The surface that matters here is a patch of β-strand on a calcium-binding protein from Pseudomonas. Greasy side chains (Val70, Val72, Ile73, Leu75, Ile83, Leu85, Leu92) form its middle. Around them lies a more polar rim, with Asn46, Asn67, Asn68 and Asp69 in loops, and Tyr108, Asp113, His114 and Asp117 near the far end of the chain.

The target chain reads: MATINGNNNANTLTGGAPADTLNGQGGNDTLDGGAGNDLLIGGRGNDTYRFGLGYGADVVDNSGGTNNDVDVIALISINASDIRLYRIGNDLVLTLLASGETLTVSQYFLDADHAIDRTSELNLPIDNR

The binder is a nanobody, numbered here straight along its chain. Its long third loop lies along the strands, where the backbones of Phe102 and Leu104 pair with those of the target's Ile73 and Asp71. The first two loops cover the neighbouring ground around Leu75, Ile83 and Leu85.

The starting binder reads: QVQLVESGGGSVQAGGSLRLSCAASGNIDDIRILGWFRQAPGKEREGVAALLIVLGSTYYADSVKGRFTVSLDNAKNTVYLQMNSLKPEDTALYYCAAGEYFPLSGFLSGEVYQYWGQGTQVTVSA

Folding the sequences together gives this model.
Amino acid sequence: MATINGNNNANTLTGGAPADTLNGQGGNDTLDGGAGNDLLIGGRGNDTYRFGLGYGADVVDNSGGTNNDVDVIALISINASDIRLYRIGNDLVLTLLASGETLTVSQYFLDADHAIDRTSELNLPIDNR
Amino acid sequence: QVQLVESGGGSVQAGGSLRLSCAASGNIDDIRILGWFRQAPGKEREGVAALLIVLGSTYYADSVKGRFTVSLDNAKNTVYLQMNSLKPEDTALYYCAAGEYFPLSGFLSGEVYQYWGQGTQVTVSA
């Protein structure tokens, strides 16, 4: 397992095939874990997490989002119909239907601004809302 | 290359209703989020409502919660903003916006939106 650290500037962090930890720290960073089951820590700033087929089972630690950061997932060559979203505990799990690979956003639902009606599950197709 | 065209703006008395429409065309399969923004003269543009396509969830500014509803007609590739109980403070140029990234936060922040319409005017008289 490698740890790749950014700094307080905008960084592009790219992992390899093994499981890696990418830590953007400050700044508006782009984190691409590559293959392997990676831990992606954007930190402060507006960060972009890349994910697609062949990326394995990645985890985003978005706990550094206690300020007004705007963080996004860039889905690489993936359409909305290719994925299913689940809530598992307080985690948001994005699953690629073709491969079963996942991107887990740890503790996503602990933020009150992310609340979904607690009686609703996220795994319904968008057209059955 | 997504084009957004708003319509449905106009003048209405306070307490009235309007429905705005936004027709989307082009490479729309890459869109992850749809939003409505507004800008009153001399003020900064502000997010009003958003619909996160994959989740089907909606988000609203506090000033419009309970009065405005965003919805999507997939068959027509058209997003709507139903505005009820309108107030003079809702007077603004309203913009439709679309984003191609899956946002984890900031659903009403302009930074998550890459495509913008030209706007439609809403005027609410006392």

Every structure and every ranking below is computed; nothing was measured at the bench, so whether any of these designs really binds is unknown. Each candidate is compared with the parent, meaning the best design so far.

If we introduce phenylalanine 102 to valine together with proline 103 to lysine, should we expect the binder to improve? No, a large decline is predicted, and the parent stays. In the parent, Phe102 reaches Ile73, Leu85 and Leu92, while Pro103 only grazes Asp71 and Val72. The model can't place the edited binder reliably, so there are no new contacts to read. Valine's smaller side chain probably fills that greasy pocket less well, but the two edits can't be separated.

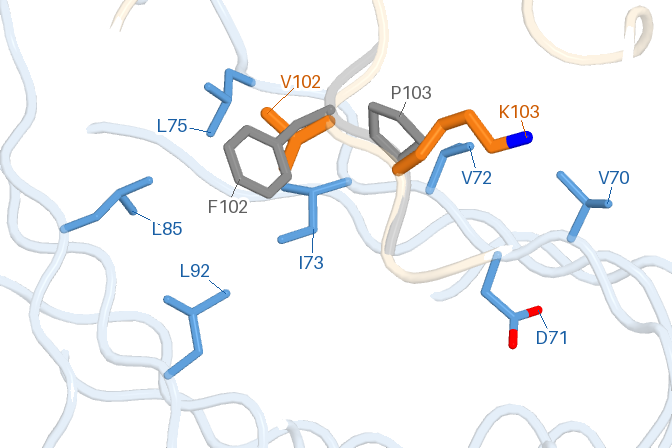
Phenylalanine 102 to valine with proline 103 to lysine, the variant laid onto the earlier design's pose, near Val70, Asp71, Val72, Ile73, Leu75, Leu85 and Leu92; old side chains are gray, new ones orange and the target's residues blue. Here and below, any dashes link polar atoms that lie close in one sampled model; the text counts only contacts that most of the models share.

Say we engineer tyrosine 101 to tryptophan into the binder. Gain, loss, or no real change in binding? A large loss, by prediction, so the edit is dropped. Tyr101 sits in the third loop against the target's Val72 and Ala74. With tryptophan there, the model no longer settles on a trustworthy placement. Both side chains are aromatic, so the likelier problem is tryptophan's extra bulk.

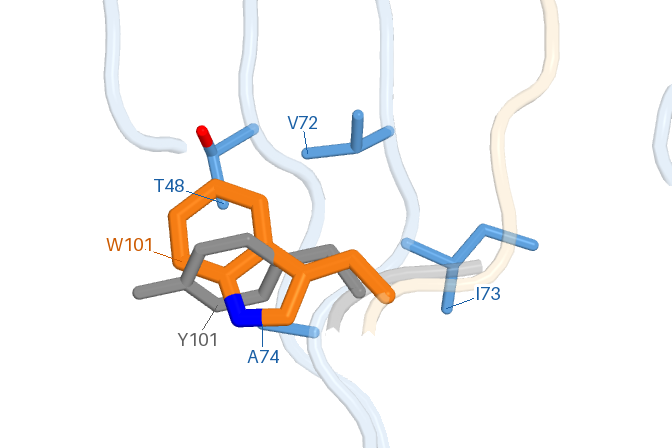
Tyrosine 101 to tryptophan, with the target's Thr48, Val72, Ile73 and Ala74.

How does the variant carrying glycine 106 to aspartate and phenylalanine 107 to leucine compare with the parent in its affinity for the target? It is predicted to fall short, and the parent is kept. Gly106 lightly touches Val70, and Phe107 brushes Tyr108, Asp113 and His114. The edited pose is too uncertain to show what replaces those touches. One plausible cause is a negative charge placed near a greasy valine and the target's own Asp69 and Asp71, though the leucine may share the blame.

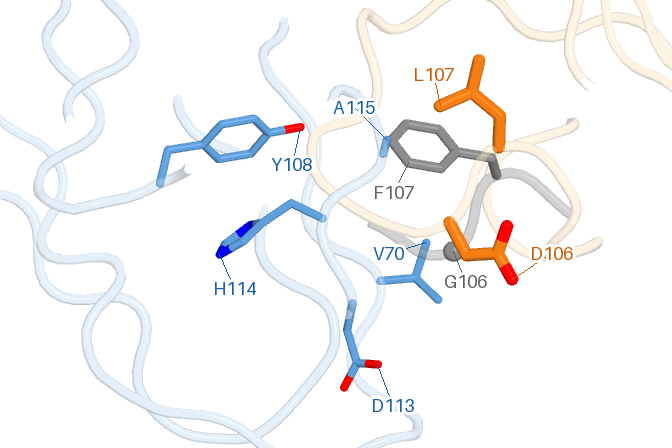
Glycine 106 to aspartate with phenylalanine 107 to leucine, near the target's Val70, Tyr108, Asp113, His114 and Ala115.

Does glycine 106 to leucine favour binding or disfavour it? It favours it, by prediction, and this design becomes the new parent. Where glycine had no side chain to offer, Leu106 now rests against Asn68 and Val70. The whole pose shifts a little: Leu104 gains a backbone hydrogen bond to Tyr108, while Phe102 loses Leu92 and Ser105 loses its bond to the backbone of Asp69. The added greasy contact with Val70 probably outweighs those losses.

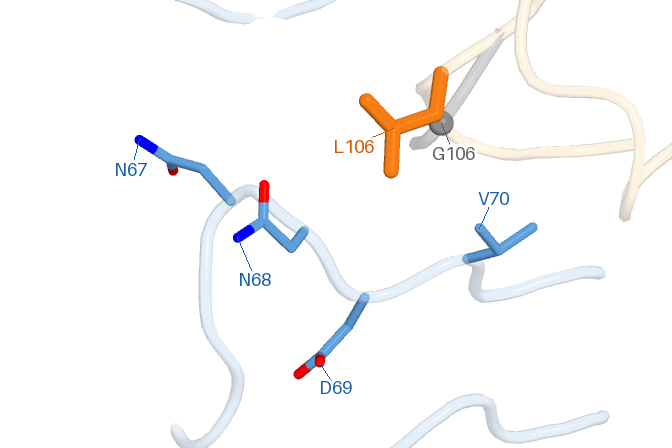
Glycine 106 to leucine, with the target's Asn67, Asn68, Asp69 and Val70.

If we introduce glutamine 114 to aspartate, should the binder improve? No, a decline is predicted, and the edit is not carried forward. Position 114 is at the end of the third loop and has no steady contact with the target, either before or after the edit. The contacts therefore don't explain this result.

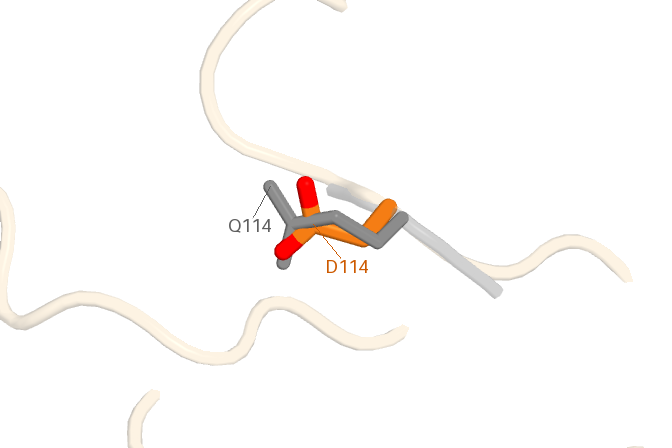
Glutamine 114 to aspartate, with no target residue close enough to be drawn.

Now put tyrosine 101 to valine into the parent. Gain, loss, or no real change? A large loss is predicted, and tyrosine stays. This is the residue that covers Val72 and Ala74, and once again the model offers no dependable placement for the edited binder. Valine is greasy enough for this spot, but it is much smaller than tyrosine and probably leaves part of the surface uncovered.

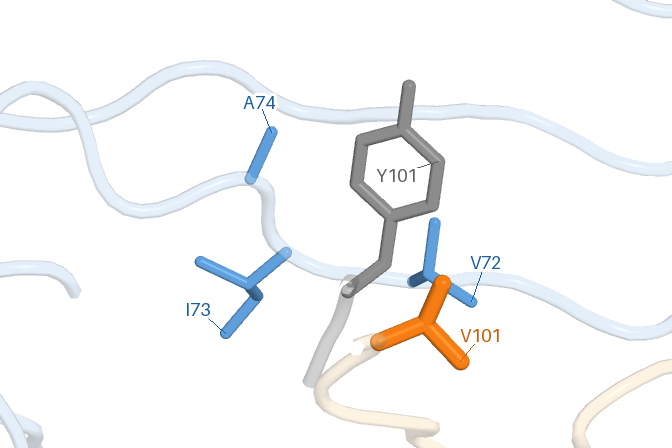
Tyrosine 101 to valine, with the target's Val72, Ile73 and Ala74.

What about arginine 32 to tyrosine paired with valine 112 to isoleucine: how does its affinity compare with the parent's? It is predicted to outperform it, and both edits are carried forward. Arg32, in the first loop, lay against Leu75 and bonded to the backbone of Ile78. Tyr32 keeps both contacts and adds Asn79, Ala80 and Ile83. Ile112 now sits firmly against Val70, which valine only skimmed. An uncharged aromatic ring probably suits this mostly greasy patch better than arginine, but the pair was tried together, so the credit is shared.

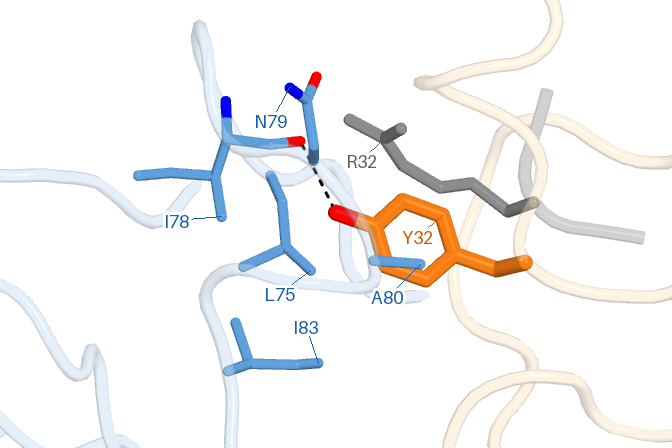
Arginine 32 to tyrosine, with the target's Leu75, Ile78, Asn79, Ala80 and Ile83.

Do tyrosine 101 to valine and phenylalanine 107 to isoleucine, taken together, favour binding or disfavour it? They disfavour it strongly, according to the model, and the parent stands. Tyr101 holds Val72 and Ala74 as before, and Phe107 now leans on Ile116. No reliable pose emerges for the edited version. The loss of tyrosine's larger surface is a likely contributor; what isoleucine 107 does can't be told apart.

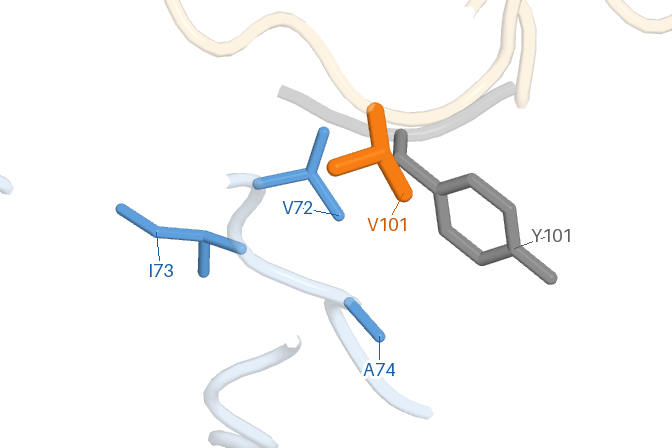
Tyrosine 101 to valine, the variant laid onto the earlier design's pose, with the target's Val72, Ile73 and Ala74.

If leucine 55 becomes phenylalanine while tyrosine 101 becomes tryptophan, should we expect improvement? No, a large decline is predicted, and neither edit is kept. Curiously, the main contacts survive: Phe55 still meets Leu85, and Trp101 still covers Val72 and Ala74. The one listed loss is Asp29's contact with Asn79. That seems too little to account for so large a drop, so the contacts leave this one mostly unexplained.

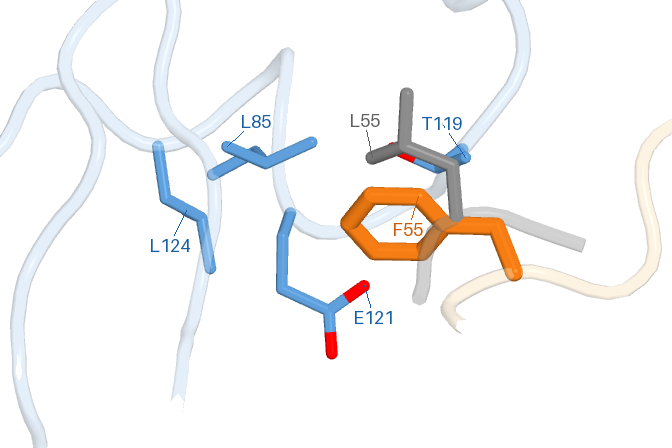
Leucine 55 to phenylalanine, with the target's Leu85, Thr119, Glu121 and Leu124.

Say we combine tyrosine 32 to asparagine with valine 54 to aspartate. Gain, loss, or neither? A large loss, by prediction, and the parent remains. Tyr32 spans Leu75, Asn79, Ala80 and Ile83, while Val54, in the second loop, touches Ala80, Ile83 and Leu85. The edited pose can't be trusted in detail. Still, swapping two side chains that cover greasy ground for a small polar one and a charged one is a poor match for this patch.

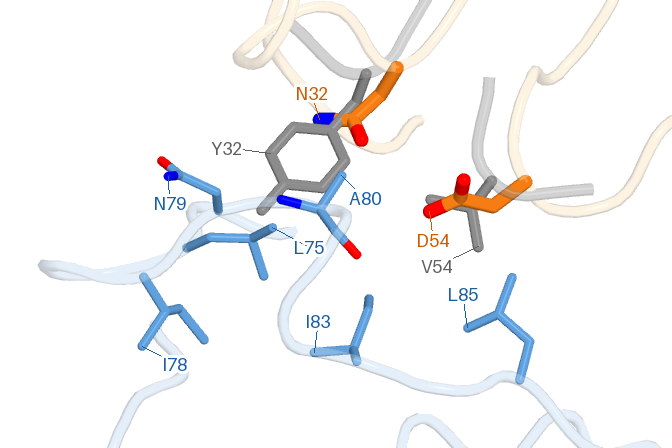
Tyrosine 32 to asparagine with valine 54 to aspartate, near the target's Leu75, Ile78, Asn79, Ala80, Ile83 and Leu85.

How does a binder with tyrosine 59 to isoleucine and leucine 104 to phenylalanine measure up to the parent? It is predicted to fall short, and the parent is retained. Position 59 grazes Ile116 either way, adding a light touch on Asp117. Phe104 actually meets more residues than Leu104 did, including Val60, Asn62 and Val72, and keeps its backbone pairing with Asp71. But its backbone hydrogen bonds to Tyr108 and His114 disappear. Phenylalanine's larger size may disturb a snug fit; more contact is not automatically better.

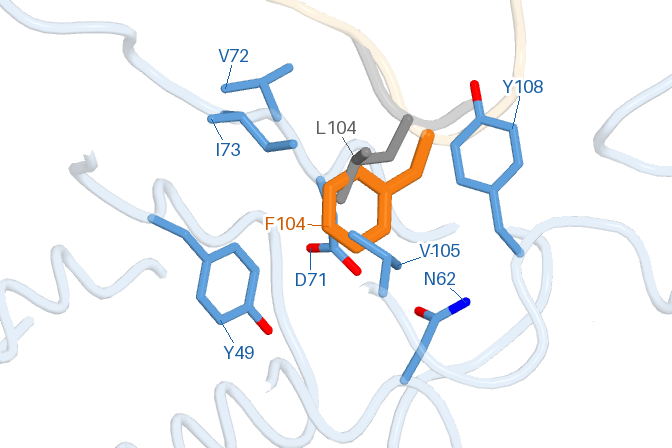
Leucine 104 to phenylalanine, with the target's Tyr49, Asn62, Asp71, Val72, Ile73, Val105 and Tyr108.

Does pairing tyrosine 32 to asparagine with phenylalanine 107 to leucine favour binding? The model says it strongly disfavours it, so the edits are dropped. This time the pose is readable. Asn32 merely skims Leu75 and Ala80 and loses the hydrogen bond to the backbone of Ile78, while Asp29 lets go of Asn79. Leu107 moves from Ile116 to Ala115. Asparagine is probably too small and polar to replace the tyrosine, although leucine 107 may add to the harm.

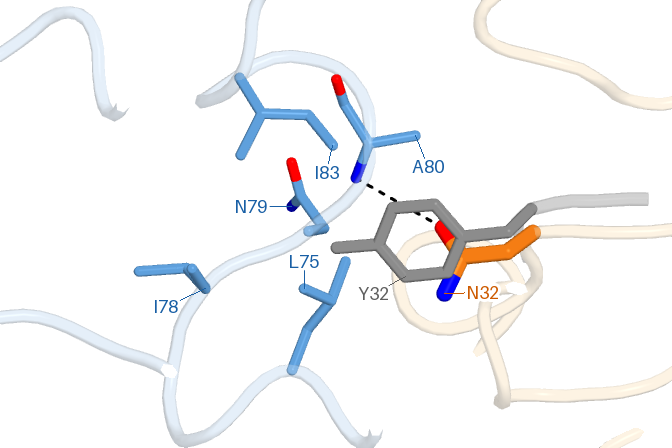
Tyrosine 32 to asparagine, with the target's Leu75, Ile78, Asn79, Ala80 and Ile83.

If we introduce tyrosine 32 to isoleucine and isoleucine 112 to tyrosine, should the binder get better? No, expect a large decline, says the prediction, and the parent holds. Tyr32 combines broad contact with a hydrogen bond to the backbone of Ile78, and Ile112 sits against Val70. The new pose is unreliable. Isoleucine is greasy, but its side chain can't form a hydrogen bond, which may be part of the cost; tyrosine 112 may be another part.

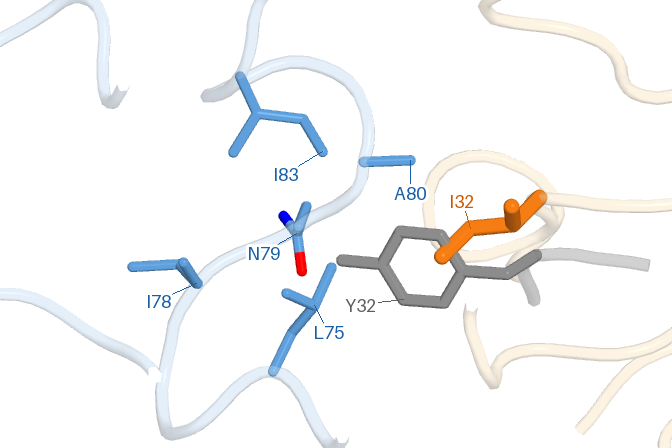
Tyrosine 32 to isoleucine, with the target's Leu75, Ile78, Asn79, Ala80 and Ile83.

Say we engineer aspartate 30 to serine and leucine 52 to lysine into the binder. Gain, loss, or no real change? A gain is predicted, and both edits pass into the new parent. Position 30 grazes Asn79 before and after. Leu52 had no steady partner, whereas Lys52 forms a salt bridge with Asp117 and a hydrogen bond to the backbone of Asp113. Nearby, Leu55 gains contact with Asp117 and backbone pairing with Arg118. Opposite charges meeting at Asp117 are the likeliest reason, though serine 30 can't be ruled out as a contributor.

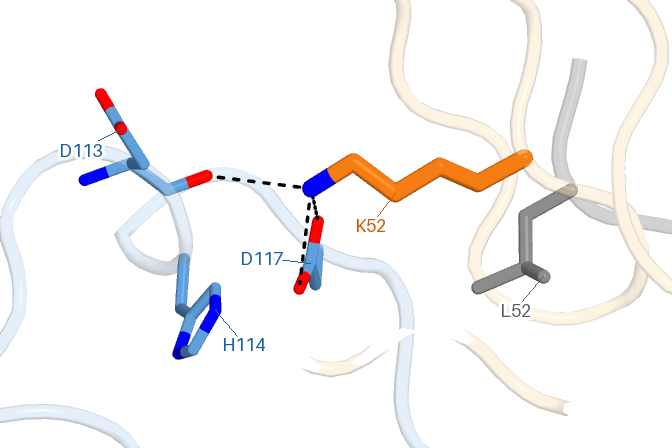
Leucine 52 to lysine, with the target's Asp113, His114 and Asp117.

How does the variant with isoleucine 33 to valine and tyrosine 101 to valine compare with the parent? It is predicted to match it closely, and with no gain the parent stays. Position 33 has no steady contact in either version. Val101 keeps Val72 but loses Ala74, Phe102 loses Ile83, and Ile112 loses both Val70 and Val72; Tyr32 regains Asn79. On contacts alone a decline would seem likelier, so they don't explain the tie.

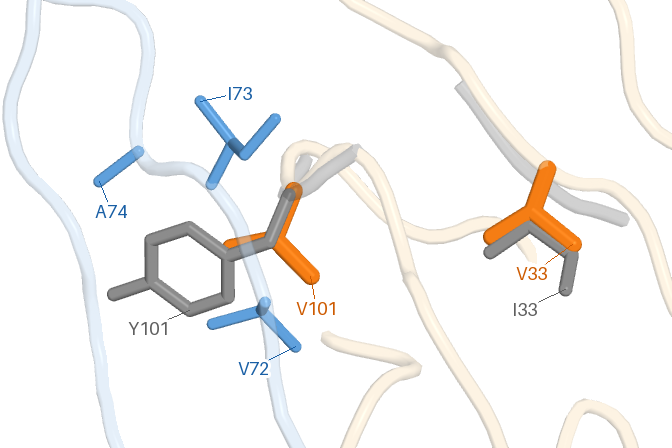
Tyrosine 101 to valine with isoleucine 33 to valine, near the target's Val72, Ile73 and Ala74.

Do aspartate 29 to glutamine and leucine 104 to lysine favour binding or disfavour it? They strongly disfavour it, by prediction, and the parent is unchanged. Asp29 touches Asn79 and pairs through its backbone with Ala80. Leu104 lies among Tyr49, Val72, Ile73, Val105 and Tyr108. No dependable pose replaces them. A charged lysine is probably a poor fit for such a greasy setting, but the glutamine was changed at the same time.

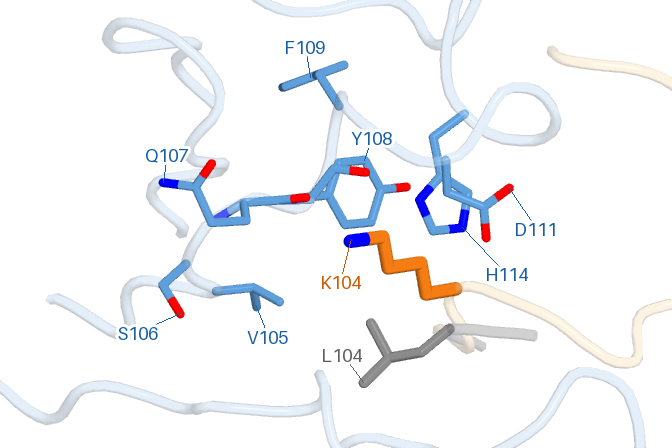
Leucine 104 to lysine, the variant laid onto the earlier design's pose, with the target's Val105, Ser106, Gln107, Tyr108, Phe109, Asp111 and His114.

The best design is therefore the parent carrying Ser30, Tyr32, Lys52, Leu106 and Ile112. It is predicted to be far better than the starting binder, with moderate confidence in its modelled interface.

The final binder reads: QVQLVESGGGSVQAGGSLRLSCAASGNIDSIYILGWFRQAPGKEREGVAALKIVLGSTYYADSVKGRFTVSLDNAKNTVYLQMNSLKPEDTALYYCAAGEYFPLSLFLSGEIYQYWGQGTQVTVSA

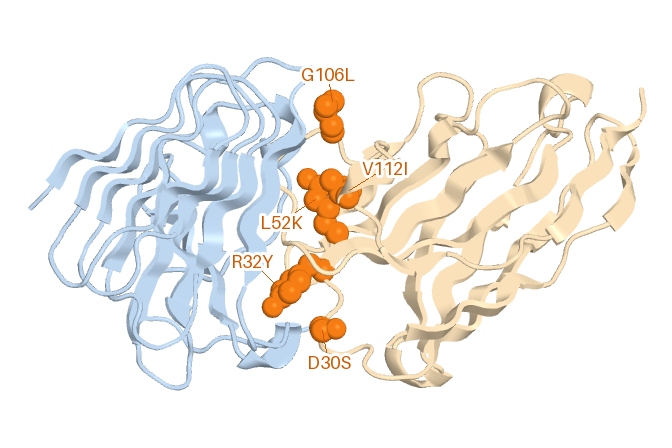
The whole final complex, with the target in pale blue, the binder in pale orange and the side chains that differ from the start as orange spheres.

What does this target want from a binder? The predictions favour a third loop that lies along the strands and presents greasy side chains. Phe102 and Leu104 carry its centre, and the replacements tried there all did worse, though always alongside another edit. Leucine at 106 is the clearest gain, since it was tested alone; aspartate there came with a decline, in company. Isoleucine suits 112, with shared credit.

At 101, tyrosine is the safer choice. Tryptophan did badly both times, and valine did badly twice but broke even once in a later parent. Phenylalanine at 107 was never bettered, though it was never tested alone.

In the first loop, position 32 favours tyrosine, which offers both a broad ring and a hydrogen bond; asparagine and isoleucine both came with large declines. In the second loop, the predictions favour greasy residues at 54 and 55 and a positive charge at 52, facing Asp117. What to avoid is charge or small polar groups against the greasy strands, and extra bulk where the fit is already close. Even a position without contacts, such as 114, is not automatically free to change.